Substitutions in a nanobody directed at Stenotrophomonas phosphoglycerate kinase

A helical glycine, lacking a side chain among bulky hydrophobic neighbours, was the most distinctive residue of the site studied on phosphoglycerate kinase from Stenotrophomonas. The binder was a 126-residue nanobody. All structures were computed, and each reported effect rests on a model's assessment of the predicted interface, not on measurement.

Target sequence, possibly a single domain: MGLDMFAGKTRKDVVDNTAVPIMEWRKHPDLHGYMQALYASRSGCKDPMKFNKKPLFLSRQDLEDLRQAVLSGQLPKTEGHFFGESLPEEQHFDLIFIDGACRLIDQGWNVFYDSWW

Starting nanobody: QVQLQESGGGLVMTGGSLRLSCAVSGRTSNIHFMAWFRQAPGKEREFVSGMSLLRDRTYSADSVKDRFTISRDKTKNTVYLQMNSLKPEDTAVYYCAASLFYDDDRAELEGAYDYWGQGTQVTVSS

Structure prediction before any mutation:
Amino acid sequence: MGLDMFAGKTRKDVVDNTAVPIMEWRKHPDLHGYMQALYASRSGCKDPMKFNKKPLFLSRQDLEDLRQAVLSGQLPKTEGHFFGESLPEEQHFDLIFIDGACRLIDQGWNVFYDSWW
Amino acid sequence: QVQLQESGGGLVMTGGSLRLSCAVSGRTSNIHFMAWFRQAPGKEREFVSGMSLLRDRTYSADSVKDRFTISRDKTKNTVYLQMNSLKPEDTAVYYCAASLFYDDDRAELEGAYDYWGQGTQVTVSS
Repeated sequence: MGLDMFAGKTRKDVVDNTAVPIMEWRKHPDLHGYMQALYASRSGCKDPMKFNKKPLFLSRQDLEDLRQAVLSGQLPKTEGHFFGESLPEEQHFDLIFIDGACRLIDQGWNVFYDSWW
Repeated sequence: QVQLQESGGGLVMTGGSLRLSCAVSGRTSNIHFMAWFRQAPGKEREFVSGMSLLRDRTYSADSVKDRFTISRDKTKNTVYLQMNSLKPEDTAVYYCAASLFYDDDRAELEGAYDYWGQGTQVTVSS
């Protein structure tokens, strides 16, 4: 119940049952809001409800941009009835994700973010 | 944020058994992989056994895979290493390690782990 967030890796351009989970977050809405804004900018879709259960592939540049947002405290303050609240220690977890995801991309993997809410 | 504390080490005879425990505290919901490493005097730390908490899969070094079993108790936030048929070459300080990021290609590398315990001594006498 609530915001479930995860990331995975795949060799494919789509997410299917061969994708490998690499990280999870529970109730980190400010990260989710960042991902939703990124998805909206690419799809042109203004409705945040259409991001639910939609994988968002992340390029190496996307991850470097996210790193800068995390380090500068610029993740958007994001609220939702079931989303909870981001905590200060989430920055450490975000940086671990970014470092690992960049490494995977350098090795030829595709990395994606997905959520259930 | 995450703390790991090993216990269960000690002196045991060749052929004996020991069960190590790793108590996990702090922000445990974000841990996705746990492992045991060991370091014998004068040697580099080496992977022993690990467990994906995301996929419920276990991995062991070839030298121990038929003798050591990693497991966990979700209700106690505790990971175990059951060590059977112990040999003098198993003598080492055993460390529990945890990672927030699961990478199966790096599971045996100590650099893949974000948190470490202080270690517990296991001594196997002949």

Numbering is sequential along each chain and follows no antibody scheme. Initially, the binder's CDR3 laid F101 against that glycine, G100, and formed salt bridges from D103 and D104 to target R103 and K9, respectively. CDR2 met the target strand running from V20 to E24, while CDR1 reached both that strand and the helix bearing F93. Each variant was made from, and compared with, the best design so far, called the incumbent.

(1) The substitution R55N replaced a CDR2 arginine that only grazed target V20 and P21. Predicted binding improved greatly, and the variant became the incumbent. N55 settled against P21, while binder L54 gained contact with target M23 and binder F101 with target I96, from which binder D114 eased away. The shorter, neutral side chain probably let the loop sit closer to the strand.

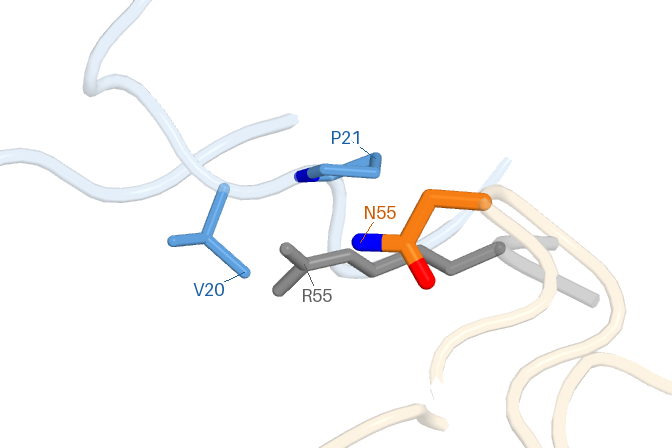
R55N beside target V20 and P21, with the old side chain gray, the new one orange and target residues blue. Only one of the repeated predictions is pictured each time, with dashes for its possible hydrogen bonds; some don't hold up in repeat predictions, and the text doesn't count them.

(2) R106I altered a CDR3 arginine that lay against target R103 despite their shared charge. The variant's computed affinity came out behind the incumbent's. I106 scarcely reached R103, suggesting that the arginine contributed more than any repulsion cost.

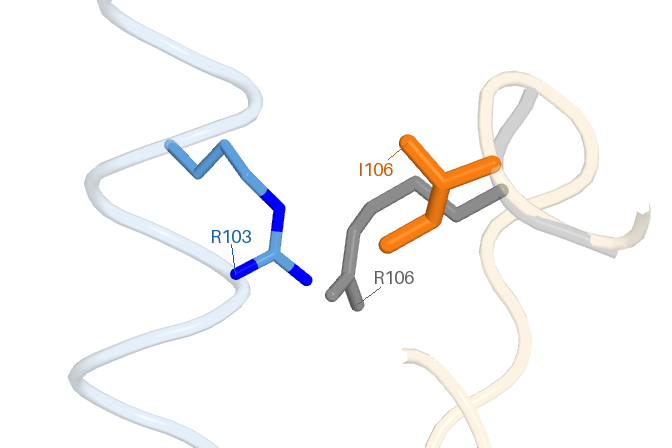
R106I beside target R103.

(3) N30D+F101Y changed a CDR1 residue resting on target F93 and the CDR3 ring surrounded by target I22, I96, F97, G100 and L104. The binder was predicted to hold the target far less firmly. No reliable arrangement of the complex emerged, so new contacts could not be assigned. A hydroxyl in that hydrophobic hollow or a charge beside F93 could be costly, but the two were not separated.

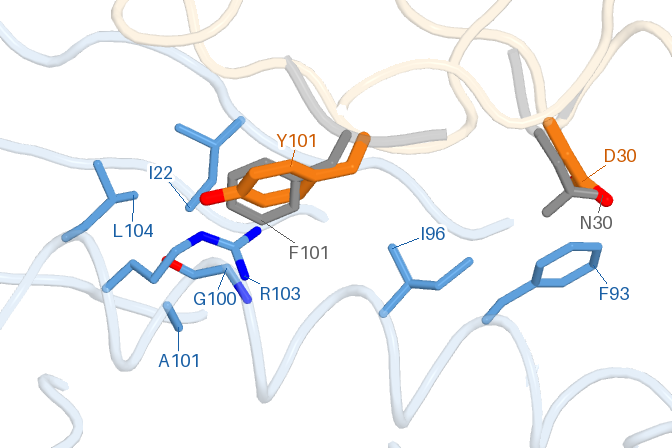
N30D+F101Y with target I22, F93, I96, G100, A101, R103 and L104.

(4) T28V concerned a CDR1 threonine with no persistent target contact. For modelled binding it was neutral, and it was not kept. The similarly sized valine also stayed clear of the target.

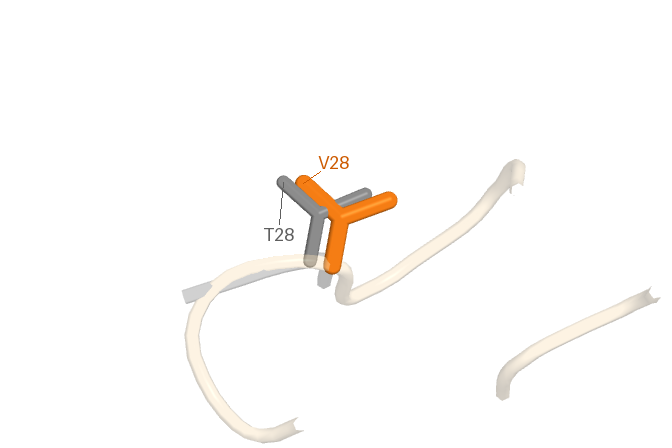
T28V, with no target residue near enough to be drawn.

(5) N30F+D105L replaced the asparagine on target F93 and a CDR3 aspartate that brushed target K9, Q107 and W109. Much predicted affinity was lost. F30 still met F93 and L105 skimmed Q107 and W109, but binder R27 lost its packing with F93, as did binder F101 with target I96. Crowding near F93 or removal of the charge at 105 may have been responsible.

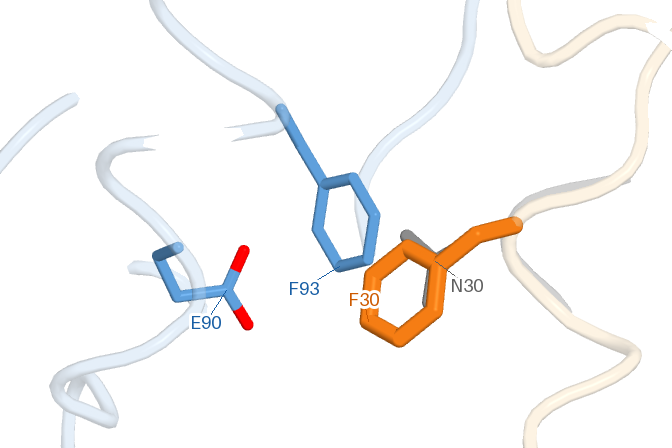
N30F beside target E90 and F93.

(6) R106Y put an aromatic ring in place of the arginine lying along target R103. Computed binding worsened sharply. Y106 maintained contact with R103, although binder F101 parted from target I96. Packing against R103 was apparently insufficient by itself.

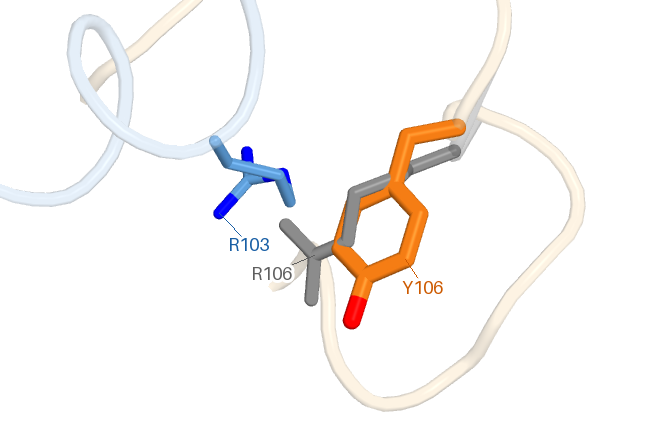
R106Y beside target R103.

(7) R106H exchanged the same neighbour of target R103 for histidine. Its expected affinity fell far behind that of the incumbent. H106 merely brushed target Q107, and binder F101 again left target I96. Since three different replacements fared worse, arginine's reach and charge may both have mattered, perhaps by stabilising the binder's own acidic stretch from D103 to D105.

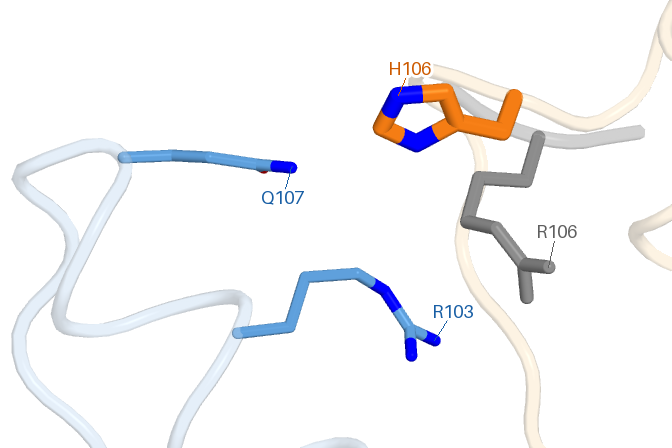
R106H with target R103 and Q107.

(8) Y102F+D105E changed a CDR3 tyrosine that packed against target I22 and shared a backbone hydrogen bond with it, along with the aspartate bordering target K9, Q107 and W109. In the model, the binder held the target about as firmly, and the incumbent stood. F102 preserved both interactions and added target V20, while E105 leaned on W109. The hydroxyl therefore seemed dispensable, as befits a bond made between main chains.

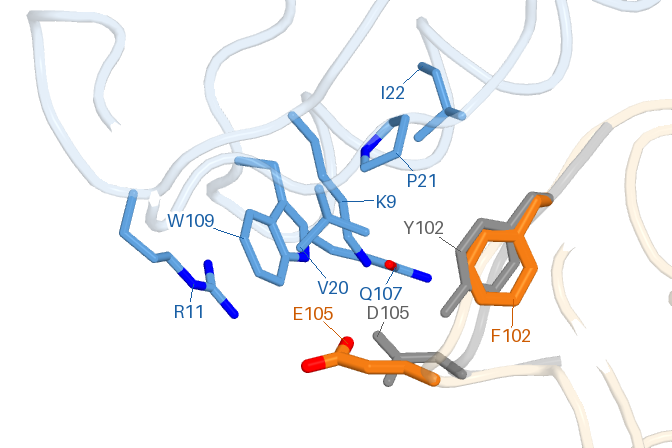
Y102F+D105E with target K9, R11, V20, P21, I22, Q107 and W109.

(9) L53N+D114N replaced a CDR2 leucine with no stable target contact and a CDR3 aspartate that grazed target I96. The pair was beneficial for predicted binding and was carried forward. Neither asparagine made a new contact, but binder Y102 gained one with target P21. An indirect adjustment of the loops was plausible, though neither substitution could be credited alone.

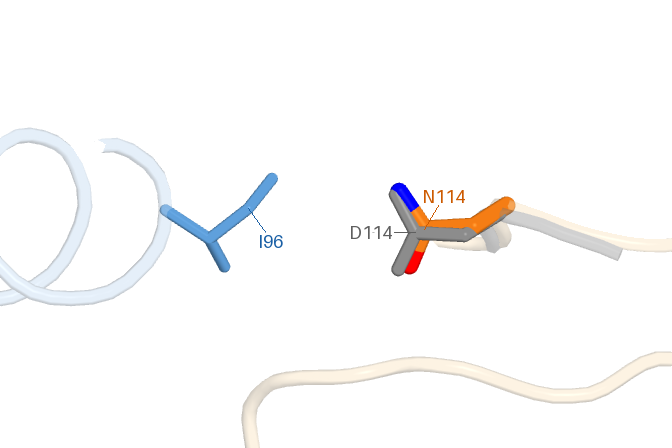
D114N beside target I96.

(10) A107V enlarged a CDR3 alanine that had no lasting contact with the target. Computed affinity was gained, and this variant became the incumbent. V107 did not engage the target either, so the contacts offered no explanation. The branched side chain may have steadied the loop.

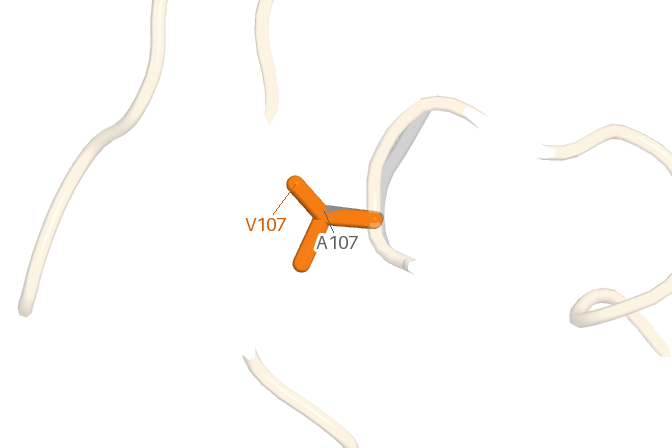
A107V, with no target residue near enough to be drawn.

(11) H32Q replaced a CDR1 histidine that rested on target M23 and hydrogen-bonded to the backbone of target E24. Predicted binding held level, and the incumbent remained. Glutamine reproduced both interactions, probably because it offers a hydrogen-bonding group at a similar reach.

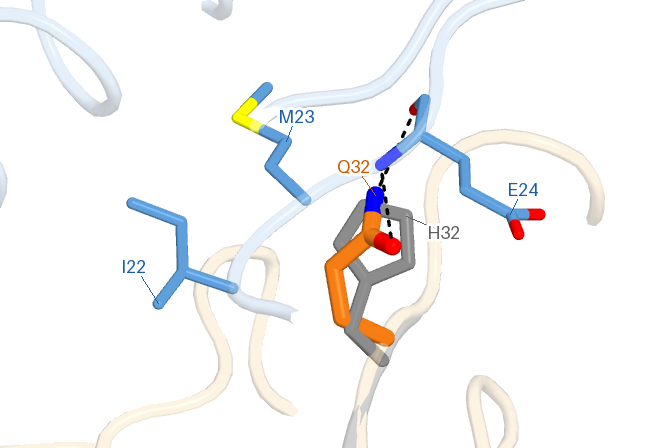
H32Q with target I22, M23 and E24.

(12) L54W enlarged the CDR2 leucine that spanned target P21, I22, M23 and E24. The variant's modelled affinity came out far behind. W54 retained only P21. Binder H32, F101 and Y102 each gained a strand contact, but H32 lost its bond to E24, and binder N30 and N55 left target F93 and P21, respectively. The indole was probably too bulky to fit without shifting the surrounding loops.

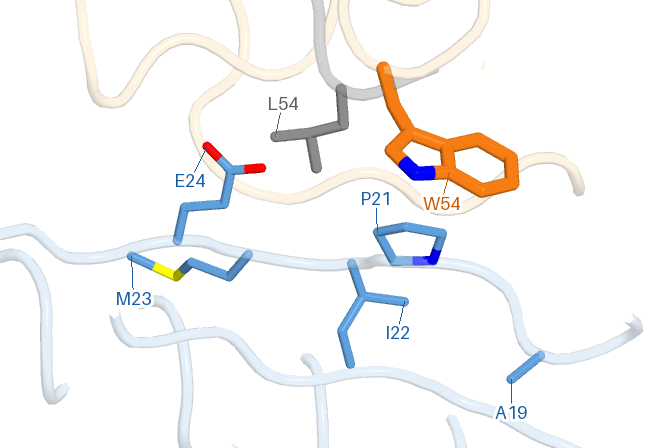
L54W with target A19, P21, I22, M23 and E24.

(13) N30G removed the side chain resting on target F93. The binder was expected to hold the target just as firmly, and the substitution was not adopted. G30 only skimmed F93, which implied that the asparagine's packing contributed little.

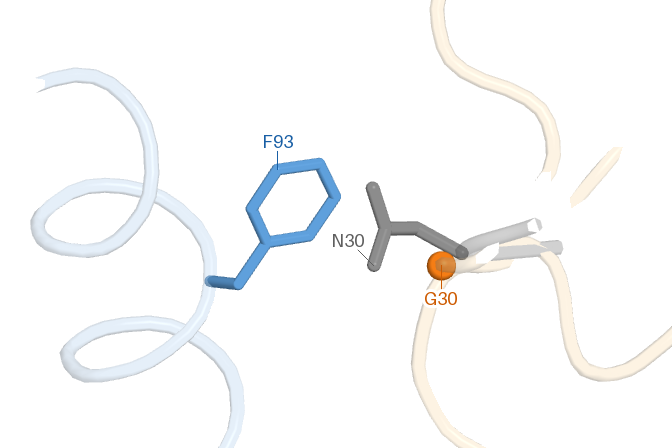
N30G beside target F93.

(14) T28V was tried again on the updated incumbent, where the threonine still lacked a regular target partner. It was neutral for predicted binding and was set aside. Valine again found no partner, consistent with a position outside the interface.

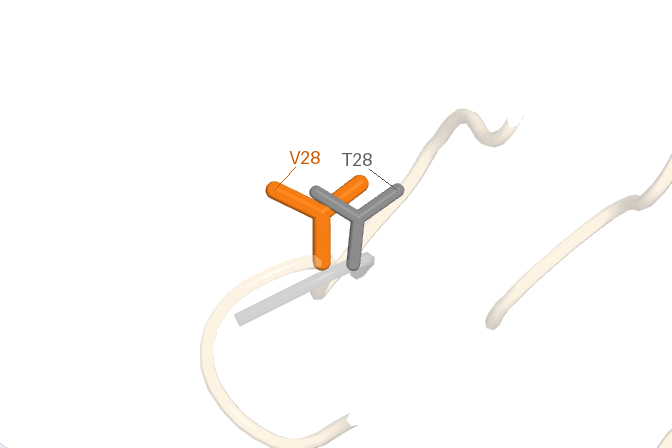
T28V, with no target residue within drawing distance.

(15) L54F placed a phenyl ring where leucine covered target P21 to E24. A large loss of computed affinity resulted. F54 touched all four residues, yet binder N55 and Y102 both lost their packing with P21. As with tryptophan, an aromatic side chain here appeared to displace its neighbours.

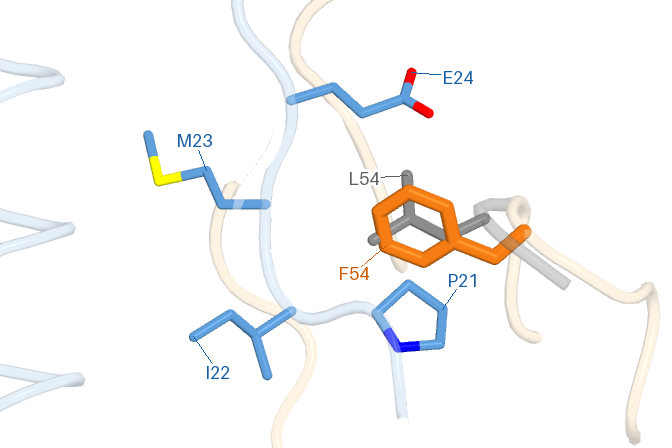
L54F with target P21, I22, M23 and E24.

(16) I31V shortened a CDR1 isoleucine that made no sustained target contact. Modelled binding was essentially unchanged, and the incumbent stood. V31 also remained off the target, so the missing methyl group presumably mattered little.

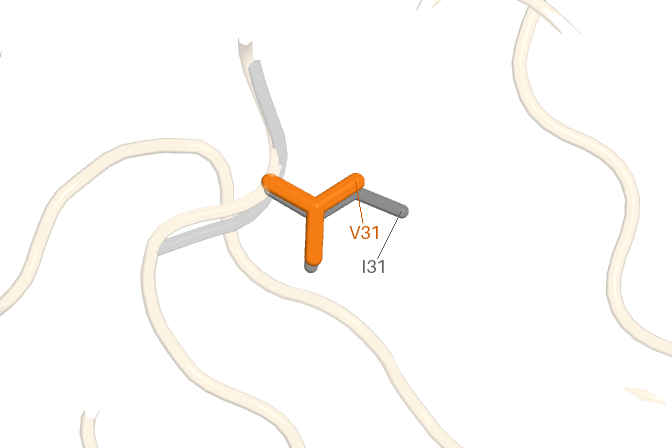
I31V, with no target residue near enough to be drawn.

(17) N30G+H32Q combined substitutions at the residue touching target F93 and the one engaging target M23 and E24. Predicted affinity came out even with the incumbent, which was retained. G30 made no consistent contact, while Q32 kept the M23 packing and the bond to the E24 backbone. The two substitutions seemed neither to help nor to hinder each other.

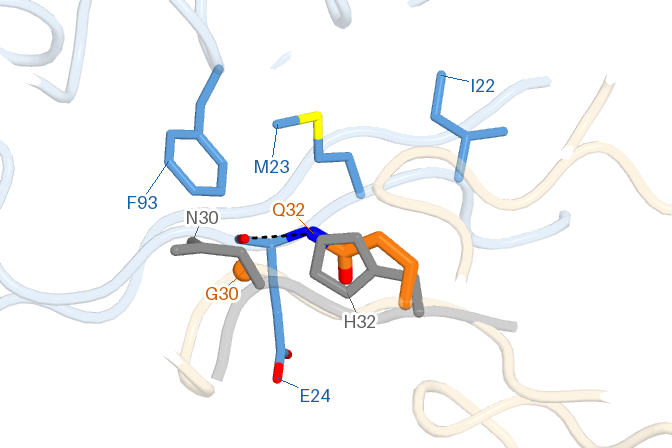
N30G+H32Q with target I22, M23, E24 and F93.

(18) R27E reversed the charge of a CDR1 arginine that formed salt bridges with target E89 and E90 and lay against F93. The binder was computed to hold the target about as firmly, and the substitution was not kept. E27 lost those interactions and sat near the like-charged E89, so the contacts did not account for the result. Solvent exposure may have weakened attraction and repulsion alike.

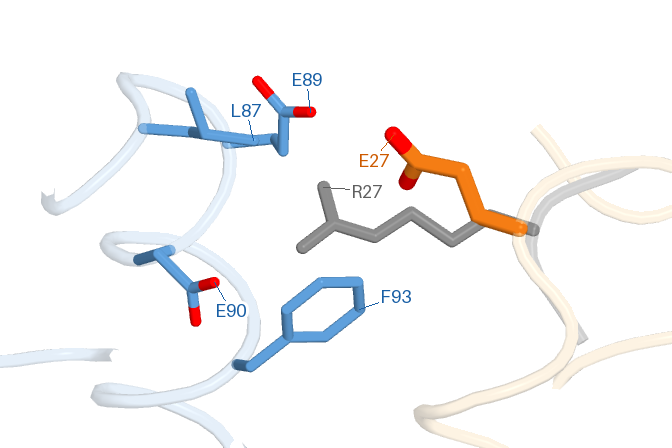
R27E with target L87, E89, E90 and F93.

The best design overall was variant 10, carrying L53N+R55N+A107V+D114N. Its interface was modelled with confidence, and its predicted binding was far better than that of the starting nanobody.

Final sequence: QVQLQESGGGLVMTGGSLRLSCAVSGRTSNIHFMAWFRQAPGKEREFVSGMSNLNDRTYSADSVKDRFTISRDKTKNTVYLQMNSLKPEDTAVYYCAASLFYDDDRVELEGAYNYWGQGTQVTVSS

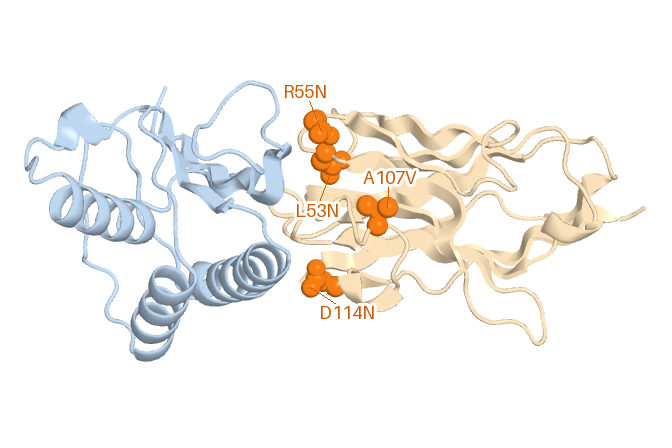
The final complex, with the target pale blue, the binder pale orange and the side chains of L53N+R55N+A107V+D114N as orange spheres.

Taken together, the predictions favoured a close fit along the target strand from P21 to E24. On the binder, this meant leucine at 54, asparagine over arginine at 55, histidine or glutamine at 32, and tyrosine or phenylalanine at 102 with its backbone bond to target I22. Against the helix, the favoured design kept F101 over target G100 and R106 beside target R103, although F101 was never varied alone. Binder L100 and the salt bridges from D103 and D104 persisted but went untested. Away from the main contacts, V107 and the pair N53 and N114 were preferred, whereas binder positions 27, 28 and 31 tolerated the substitutions tried, and 30 tolerated glycine. The predictions argued against aromatic residues at 54, against replacing R106 merely because it faces a like charge, and against the combinations N30D+F101Y and N30F+D105L.